# Mutating a minibinder against a Flavobacteriales HPt domain

The starting design is an 84-residue minibinder that rests its first and third helices against an HPt domain-containing protein from Flavobacteriales.

Target sequence: MEKLYTRKNLEVIANGDDSFVKLMLETFYSSCRKAMEEVKEALVSEDFETIGKIAHKIKPSVDTVAPALSESVRKVEAIPDNNDVELVQLFVESLSATLDQLQTDLG

Starting design: SSKEAIKEFIELMFDLIDTRQKLVDGDEDDDVEEEFKENIEEAEEALEELKKEDPEAYKKLKKYFDYLKKEIEKARKEKEEEEE

The predicted pose of the binder on its target:
């Protein structure tokens, strides 16, 4: 099964401490789940400024844990300038798939 | 609360890890230095709050924060040498 996230960038810092990597991944999971809920709500209200701010906030963690989504999160961050809702929907779908896989692996 | 303090600090750790990676990759511009200074200050403030909320978590997480600061400084030094 294709891996949608990586531990590699965290392991550079963890120095062999798996509990630290797990803490970072659990925090990534919970923060991104909350961010996706907020993005979905902001889409209903067409609050693109909020969507861009949410993307900006999670961008460093996406770069670290799910770098395949690094381009996508930047497109969402720029959403106030273009209103391309399909970019937001694609990002949410991709991030959701990543979080589902991570949840399964974390137990 | 302890959980919220840990979460806030971990989020700032992601900012710092990202800064290190930008320096290692060499794909940064002039504002990386300012972002680094701001992120370090915020992380130190969050770590002080964590010390109050959960001293055991503070003790462990401070070690990783100190290590990450060393790794970022190492990356900055290597970039500086490449530019000479």
């Amino acid at each position: 099964m294709e891996k949608l996230y990586t531990r590699k960038n965290l392991e550079v810092i963890a120095n062999g401490d798996d509990s630290f990597v797990k803490l970072m991944l659990e925090t990534f999971y919970s923060s991104c789940r909350k961010a996706m809920e907020e993005v979905k709500e902001a889409l209903v209200s067409e609050d693109f400024e909020t969507i861009g701010k949410i993307a900006h906030k999670i961008k460093p963690s996406v770069d670290t844990v799910a770098p395949a989504l690094s381009e996508s999160v930047r497109k969402v961050e720029a959403i106030p300038d273009n209103n391309d809702v399909e970019l937001v929907q694609l990002f949410v779908e991709s991030l959701s798939a990543t979080l589902d896989q991570l949840q399964t692996d974390l137990g | 609360s302890s959980k919220e303090a840990i979460k806030e600090f971990i989020e700032l750790m992601f900012d710092l890890i990202d800064t290190r990676q930008k320096l290692v990759d060499g794909d940064e511009d002039d504002d990386v230095e300012e972002e680094f200074k701001e992120n370090i200050e915020e992380a130190e403030e969050a770590l002080e709050e964590l010390k109050k909320e959960d001293p055991e978590a503070y003790k462990k997480l401070k070690k990783y924060f100190d290590y990450l600061k060393k790794e970022i400084e190492k990356a900055r030094k290597e970039k500086e040498e490449e530019e000479e």

On binder helix 1, I10 and M13 meet the patch formed by target F20, L23, M24 and T27, while F14 reaches between target M24, F28 and the stretch from P60 to V65. Binder helix 3 lies along target I13, D17, F20 and L23. Every structure and every effect on binding described here is a computed prediction, not a measurement.

Each candidate is made from the best design so far and compared with it. Its mutations carry forward only if it is superior.

## V24Q

Binder V24, on helix 1, has no lasting contact with the target. What does a polar glutamine do there?

Result: The score is about level. Glutamine finds no partner either, which probably explains the indifference, although binder L68 loses contact with target I13.

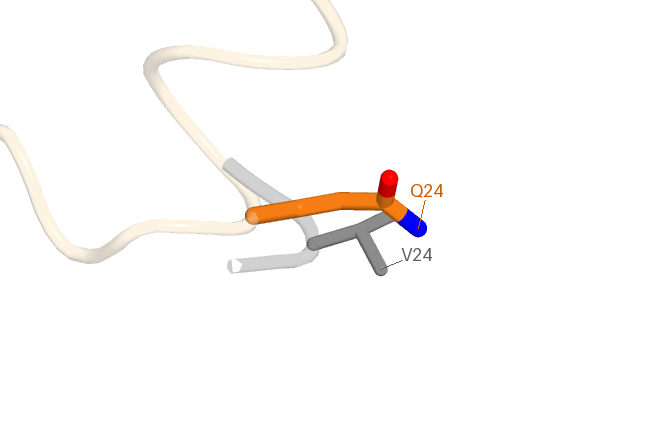
V24Q, with the old side chain gray and the new one orange; target residues, blue in other close-ups, are too distant to be drawn. Here and below, any dashes link polar atoms that lie close in one sampled model; the text goes by what most predictions agree on, which may be fewer bonds.

## F14M+I17M+L61F

Binder F14 touches target M24, F28, P60, S61, T64 and V65; binder I17 meets target I13; and binder L61 lies against target F20 and L23. What if all three change?

Result: The candidate is inferior by the score. Binder M14 lets go of target P60 and T64, binder M17 adds target M24, and F61 keeps leucine's partners. Binder M13 loses target F20 and M24, suggesting disturbed packing, but this candidate alone cannot assign the blame.

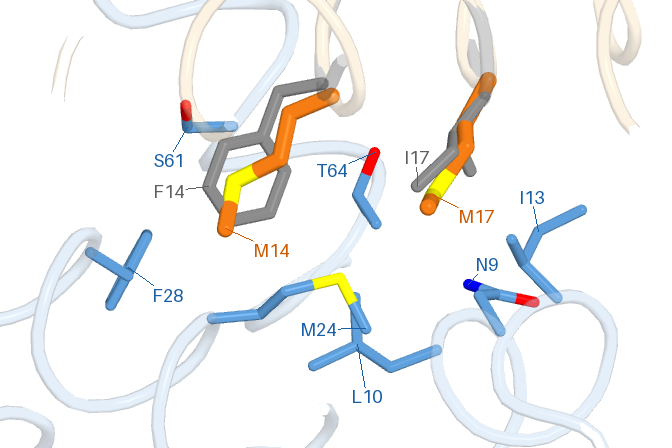
F14M and I17M among target residues including I13, M24, F28 and T64.

## Y67I

On helix 3, binder Y67 leans on target I13. How does a smaller, branched isoleucine fare?

Result: It is superior by the score, and Y67I carries forward. Isoleucine still touches target I13, now joined there by binder Y64, and binder I17 reaches target T64. Removing the large ring may let both helices settle more closely.

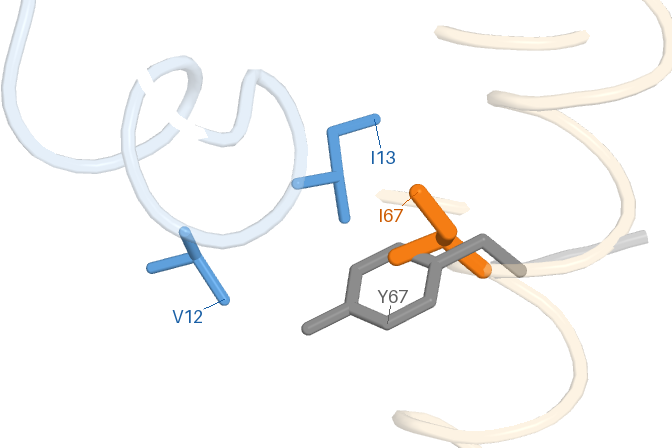
Y67I beside target V12 and I13.

## F14M

Binder F14 now sits among target M24, F28, S61, T64 and V65. What happens with methionine here alone?

Result: The two designs are comparable. Methionine trades target F28 for L10 and keeps the other partners, so a flexible hydrophobic chain seems able to stand in for the ring.

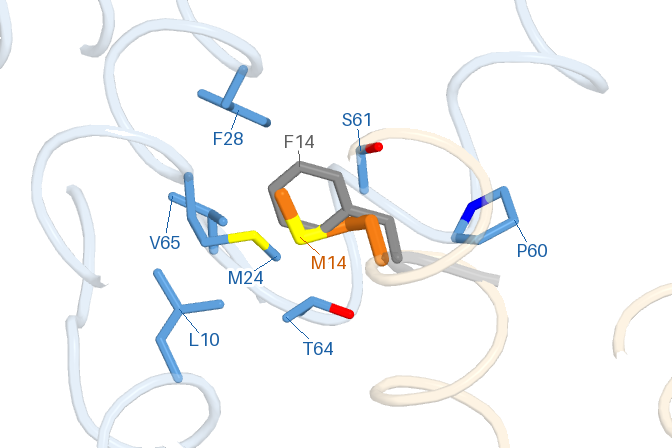
F14M with target residues including L10, M24, F28 and V65.

## L61F

Binder L61, on helix 3, contacts target F20 and L23. What does phenylalanine do on its own?

Result: By the score, this candidate is inferior. The ring keeps both partners, but binder M13 loses target F20 and binder Y64 loses target I13. Its bulk may displace these neighbours, and may also have contributed to the setback with F14M+I17M+L61F.

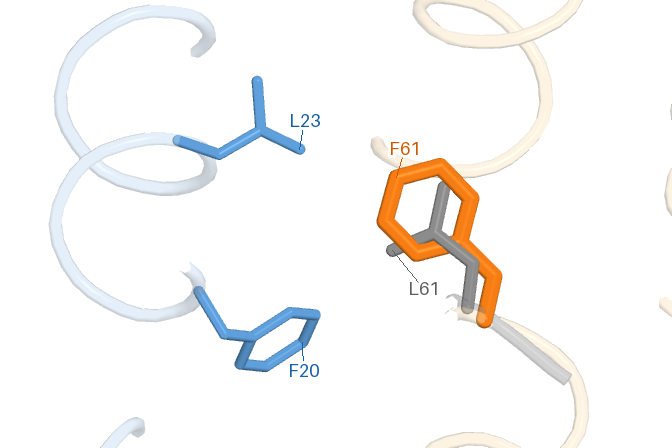
L61F against target F20 and L23.

## D18I

Binder D18, on helix 1, touches target P60 and the similarly negative D63. What follows from an uncharged isoleucine?

Result: The score hardly moves. Isoleucine keeps both contacts, adds target T64 and removes the pairing of like charges. That repulsion apparently costs little, perhaps because water screens it.

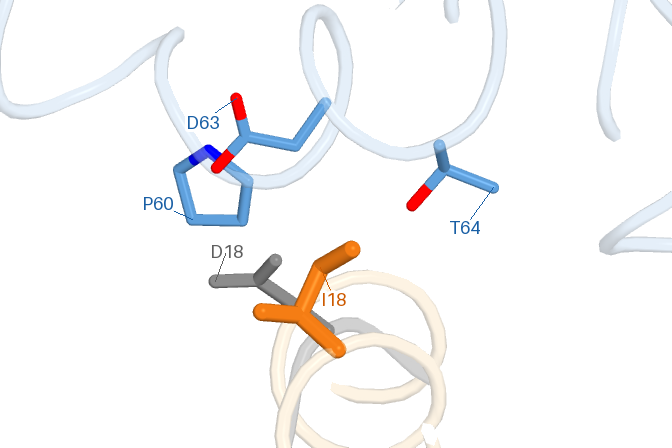
D18I near target P60, D63 and T64.

## I10V

Binder I10, on helix 1, rests on target L23, M24 and T27. Does shortening it by one carbon matter?

Result: It is roughly a tie. Valine reaches the same residues, so the extra carbon appears dispensable.

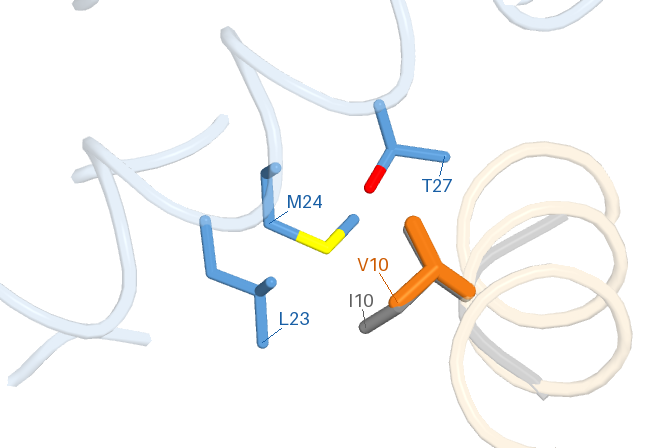
I10V facing target L23, M24 and T27.

## L68F

Binder L68 is one of the helix 3 residues around target I13. How does an aromatic ring compare?

Result: The candidate is far inferior by the score. F68 still meets target I13, but binder M13, L61 and Y64 lose target F20, L23 and I13, respectively. Such scattered losses suggest that the ring wedges the surfaces apart.

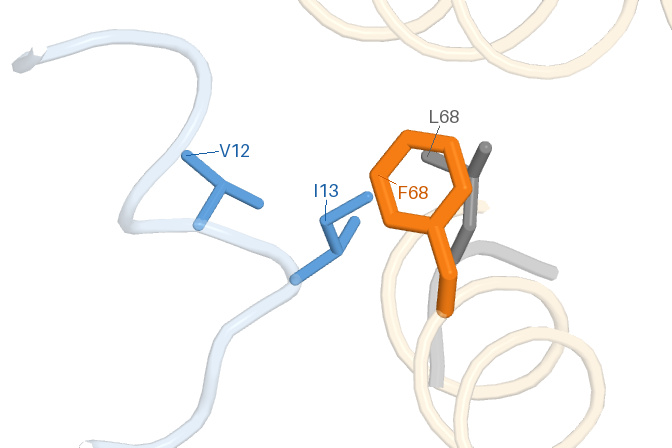
L68F next to target V12 and I13.

## K60G

Binder K60, on helix 3, forms a hydrogen bond with target S19. What if the side chain is removed?

Result: Little changes in the score. Glycine makes no lasting target contact, so the bond probably contributes little, as is common for polar contacts that compete with water.

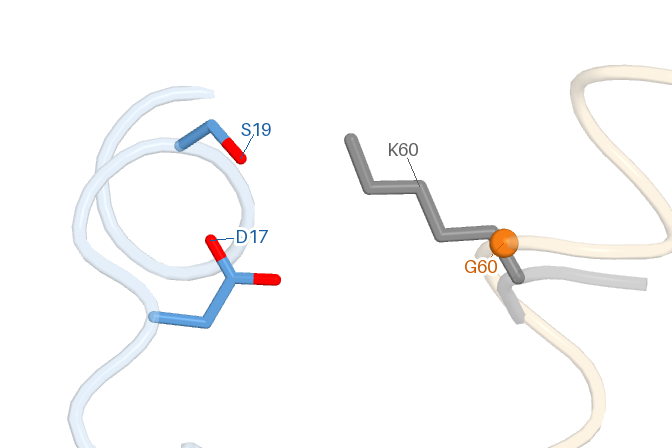
K60G with target D17 and S19.

## I10M+D15Y+D18I

Along helix 1, binder I10 touches target L23, M24 and T27, binder D15 touches target P60, and binder D18 touches target P60 and D63. What comes of a longer chain at 10 and replacing both acids?

Result: The combination is inferior by the score. All three positions keep their partners and I18 adds target T64, yet binder I6 loses target L23 and binder I17 loses target I13 and T64. Since D18I alone is neutral, suspicion falls on I10M, D15Y or an interplay among the mutations.

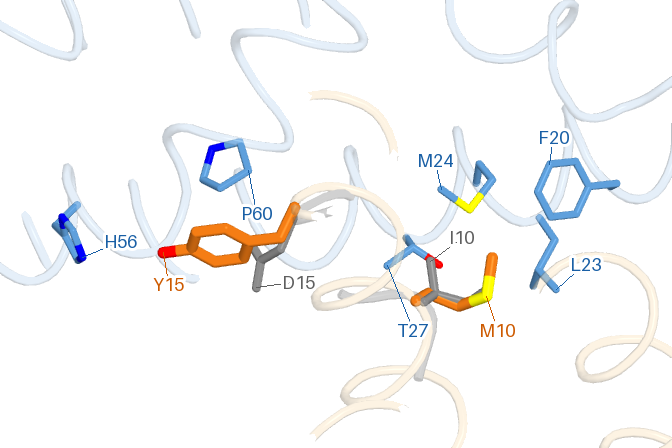
I10M and D15Y with target residues including L23, M24, T27 and P60.

## I17M

Binder I17, on helix 1, bridges target I13 and T64. How does an unbranched methionine behave by itself?

Result: It comes out about even. Methionine keeps target I13 and exchanges T64 for L10 and M24, plausibly a trade of equal value.

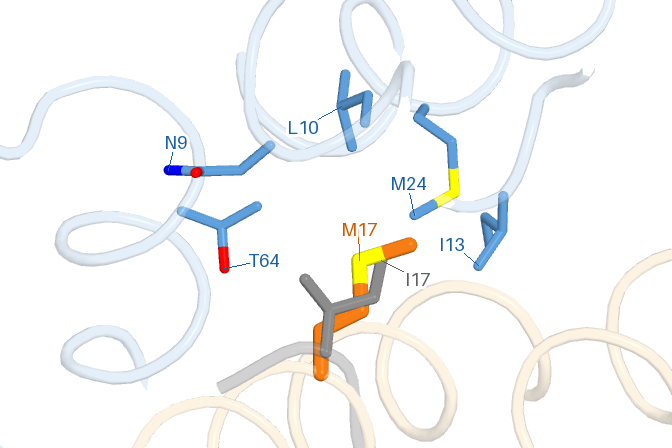
I17M among target N9, L10, I13, M24 and T64.

## I67L

Binder I67 sits against target I13. What happens with its isomer, leucine?

Result: Leucine is inferior by the score. It only grazes target I13. As isoleucine also outdoes tyrosine here, shape seems to count for more than size, with branching near the backbone perhaps giving the closer fit.

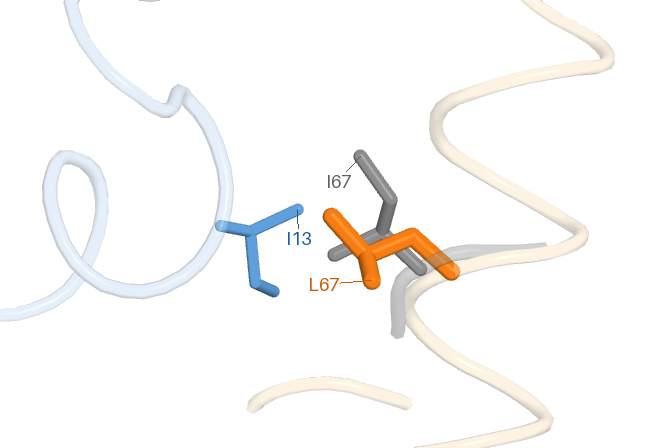
I67L beside target I13.

## Y64F

Binder Y64, on helix 3, contacts target I13, A14, D17 and F20, with a hydrogen bond to D17. What does deleting its hydroxyl do?

Result: The score is essentially unchanged. Phenylalanine gives up the hydrogen bond and target I13 but stays on A14, D17 and F20, suggesting that the ring does most of the work.

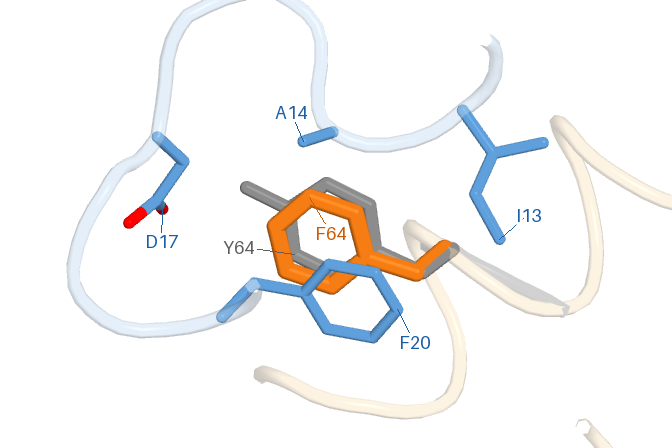
Y64F with target I13, A14, D17 and F20.

## F14V

Binder F14 spans target M24, F28, S61, T64 and V65. How does the much smaller valine fare?

Result: It is on a par with the best design so far. Valine loses target F28 and V65, while binder K7 gains a hydrogen bond to target S30, and binder I10 and I17 reach target F20 and N9, respectively. These adjustments may offset the missing ring.

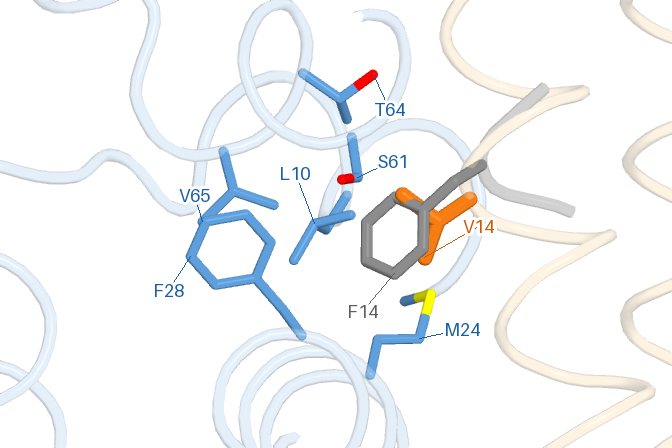
F14V among target residues including M24, F28, S61 and T64.

## Q21L

Binder Q21, on helix 1, only brushes target N9. What does a hydrophobic leucine do in its place?

Result: This candidate is superior by the score, so Q21L is kept. Leucine settles against target N9 and D63, and binder F14 regains target P60, although binder L61 and Y64 each shed a contact. Even polar residues offer carbon surface, and covering it probably extends the interface.

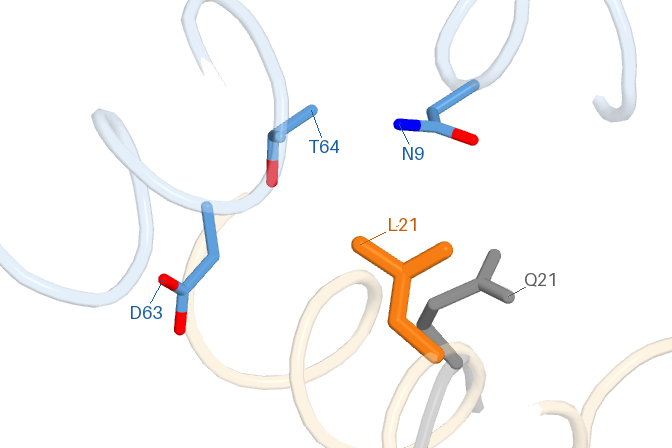
Q21L near target N9, D63 and T64.

## I10V+Y64H+E73A

Binder I10 lies on target L23, M24 and T27. Binder Y64 touches target A14, D17 and F20 and hydrogen-bonds to D17, while binder E73, on helix 3, has no regular target partner. What do these mutations do together?

Result: They are superior by the score, and all three carry forward. H64 keeps tyrosine's contacts and adds a hydrogen bond to the backbone of target I13. V10 retains its partners, A73 has none, and binder L61 and I67 pick up target L23 and N15, respectively. Histidine, whose two ring nitrogens can each form a hydrogen bond, is a plausible cause, but its effect is not isolated.

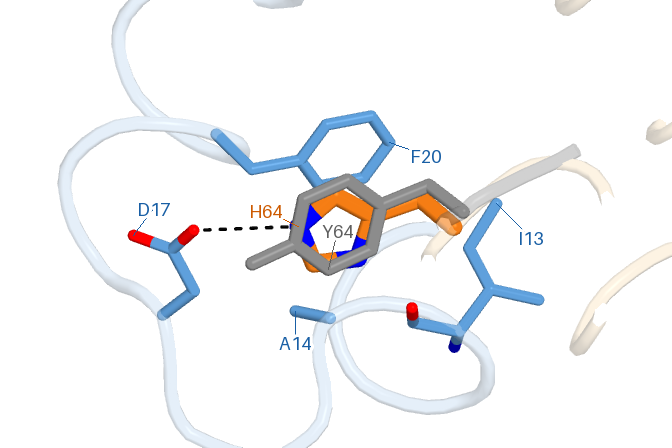
Y64H with target I13, A14, D17 and F20.

## L68F alongside H64

Binder L68 still touches target I13, now with histidine one helical turn away. How does phenylalanine fare in this setting?

Result: Once again it is far inferior by the score. The ring holds on to target I13, but binder M13, R20 and L21 lose target F20, V12 and D63, respectively. A large setback in both settings suggests that this site lacks room for it.

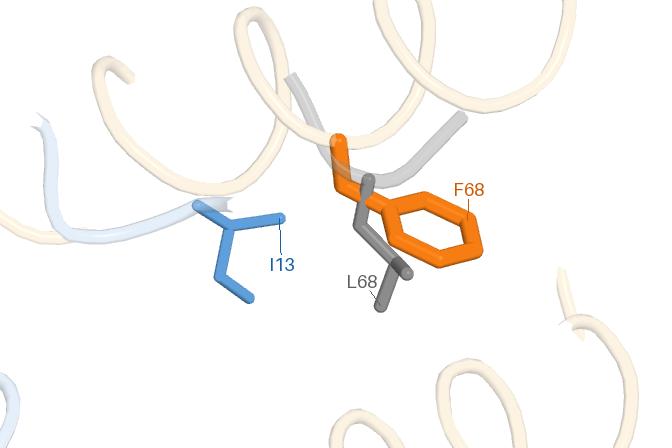
L68F against target I13.

## F14E+R20F+L61S

Binder F14 is surrounded by target M24, F28, P60, S61, T64 and V65. Binder R20, on helix 1, touches target V12, and binder L61 covers target F20 and L23. What if the two hydrophobic residues turn polar and the arginine turns aromatic?

Result: By the score, the candidate is greatly inferior. E14 touches target M24 and hydrogen-bonds to S61 but loses the rest. Binder F20 keeps target V12, and binder S61 falls out of contact. Burying a charge and uncovering a hydrophobic patch are both likely costs, though their shares cannot be separated.

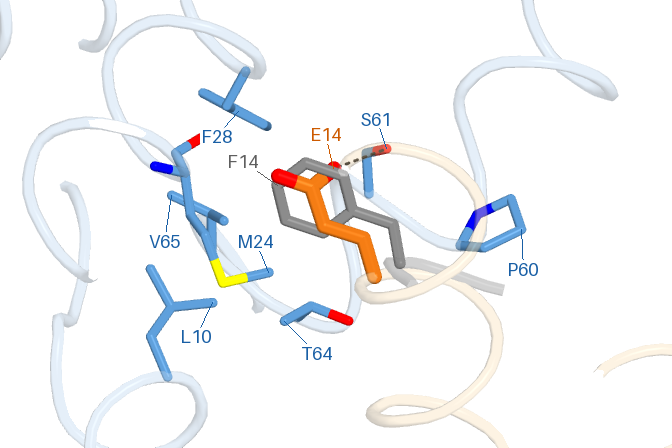
F14E among target residues including M24, F28, S61 and V65.

## The best design

The best design overall carries I10V+Q21L+Y64H+Y67I+E73A. It is far superior to the starting design by the score, and its interface is predicted with confidence.

Final sequence: SSKEAIKEFVELMFDLIDTRLKLVDGDEDDDVEEEFKENIEEAEEALEELKKEDPEAYKKLKKHFDILKKEIAKARKEKEEEEE

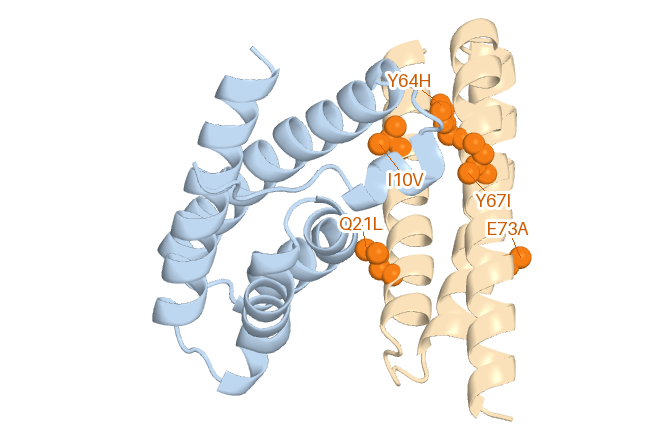
The final complex, with the target pale blue, the binder pale orange and the side chains that differ from the start as orange spheres.

## What does this target want from a binder?

On binder helix 1, the predictions favor a hydrophobic stripe through positions 10, 13, 14, 17 and 21, running from target L23 and M24 to N9 and D63. Much of it is forgiving: 10 accepts isoleucine or valine, 14 phenylalanine, methionine or valine, and 17 isoleucine or methionine. At 21, leucine is favored over glutamine.

On binder helix 3, the predictions are more particular about shape. They favor leucine at 61 against target F20 and L23, with isoleucine at 67 and leucine at 68 around target I13. Position 64 suits a ring, and the best combination has a histidine there, hydrogen-bonded to target D17 and the backbone of I13.

The predictions argue against phenylalanine at binder position 61 and especially 68, and against leucine at 67. They also disfavor the combination that makes 14 and 61 polar, and the one that enlarges 10 and 15. Removing the charge at 18 or 60 makes little difference to predicted binding. Throughout, a larger side chain deserves caution, since it can keep its own contacts while its neighbours lose theirs.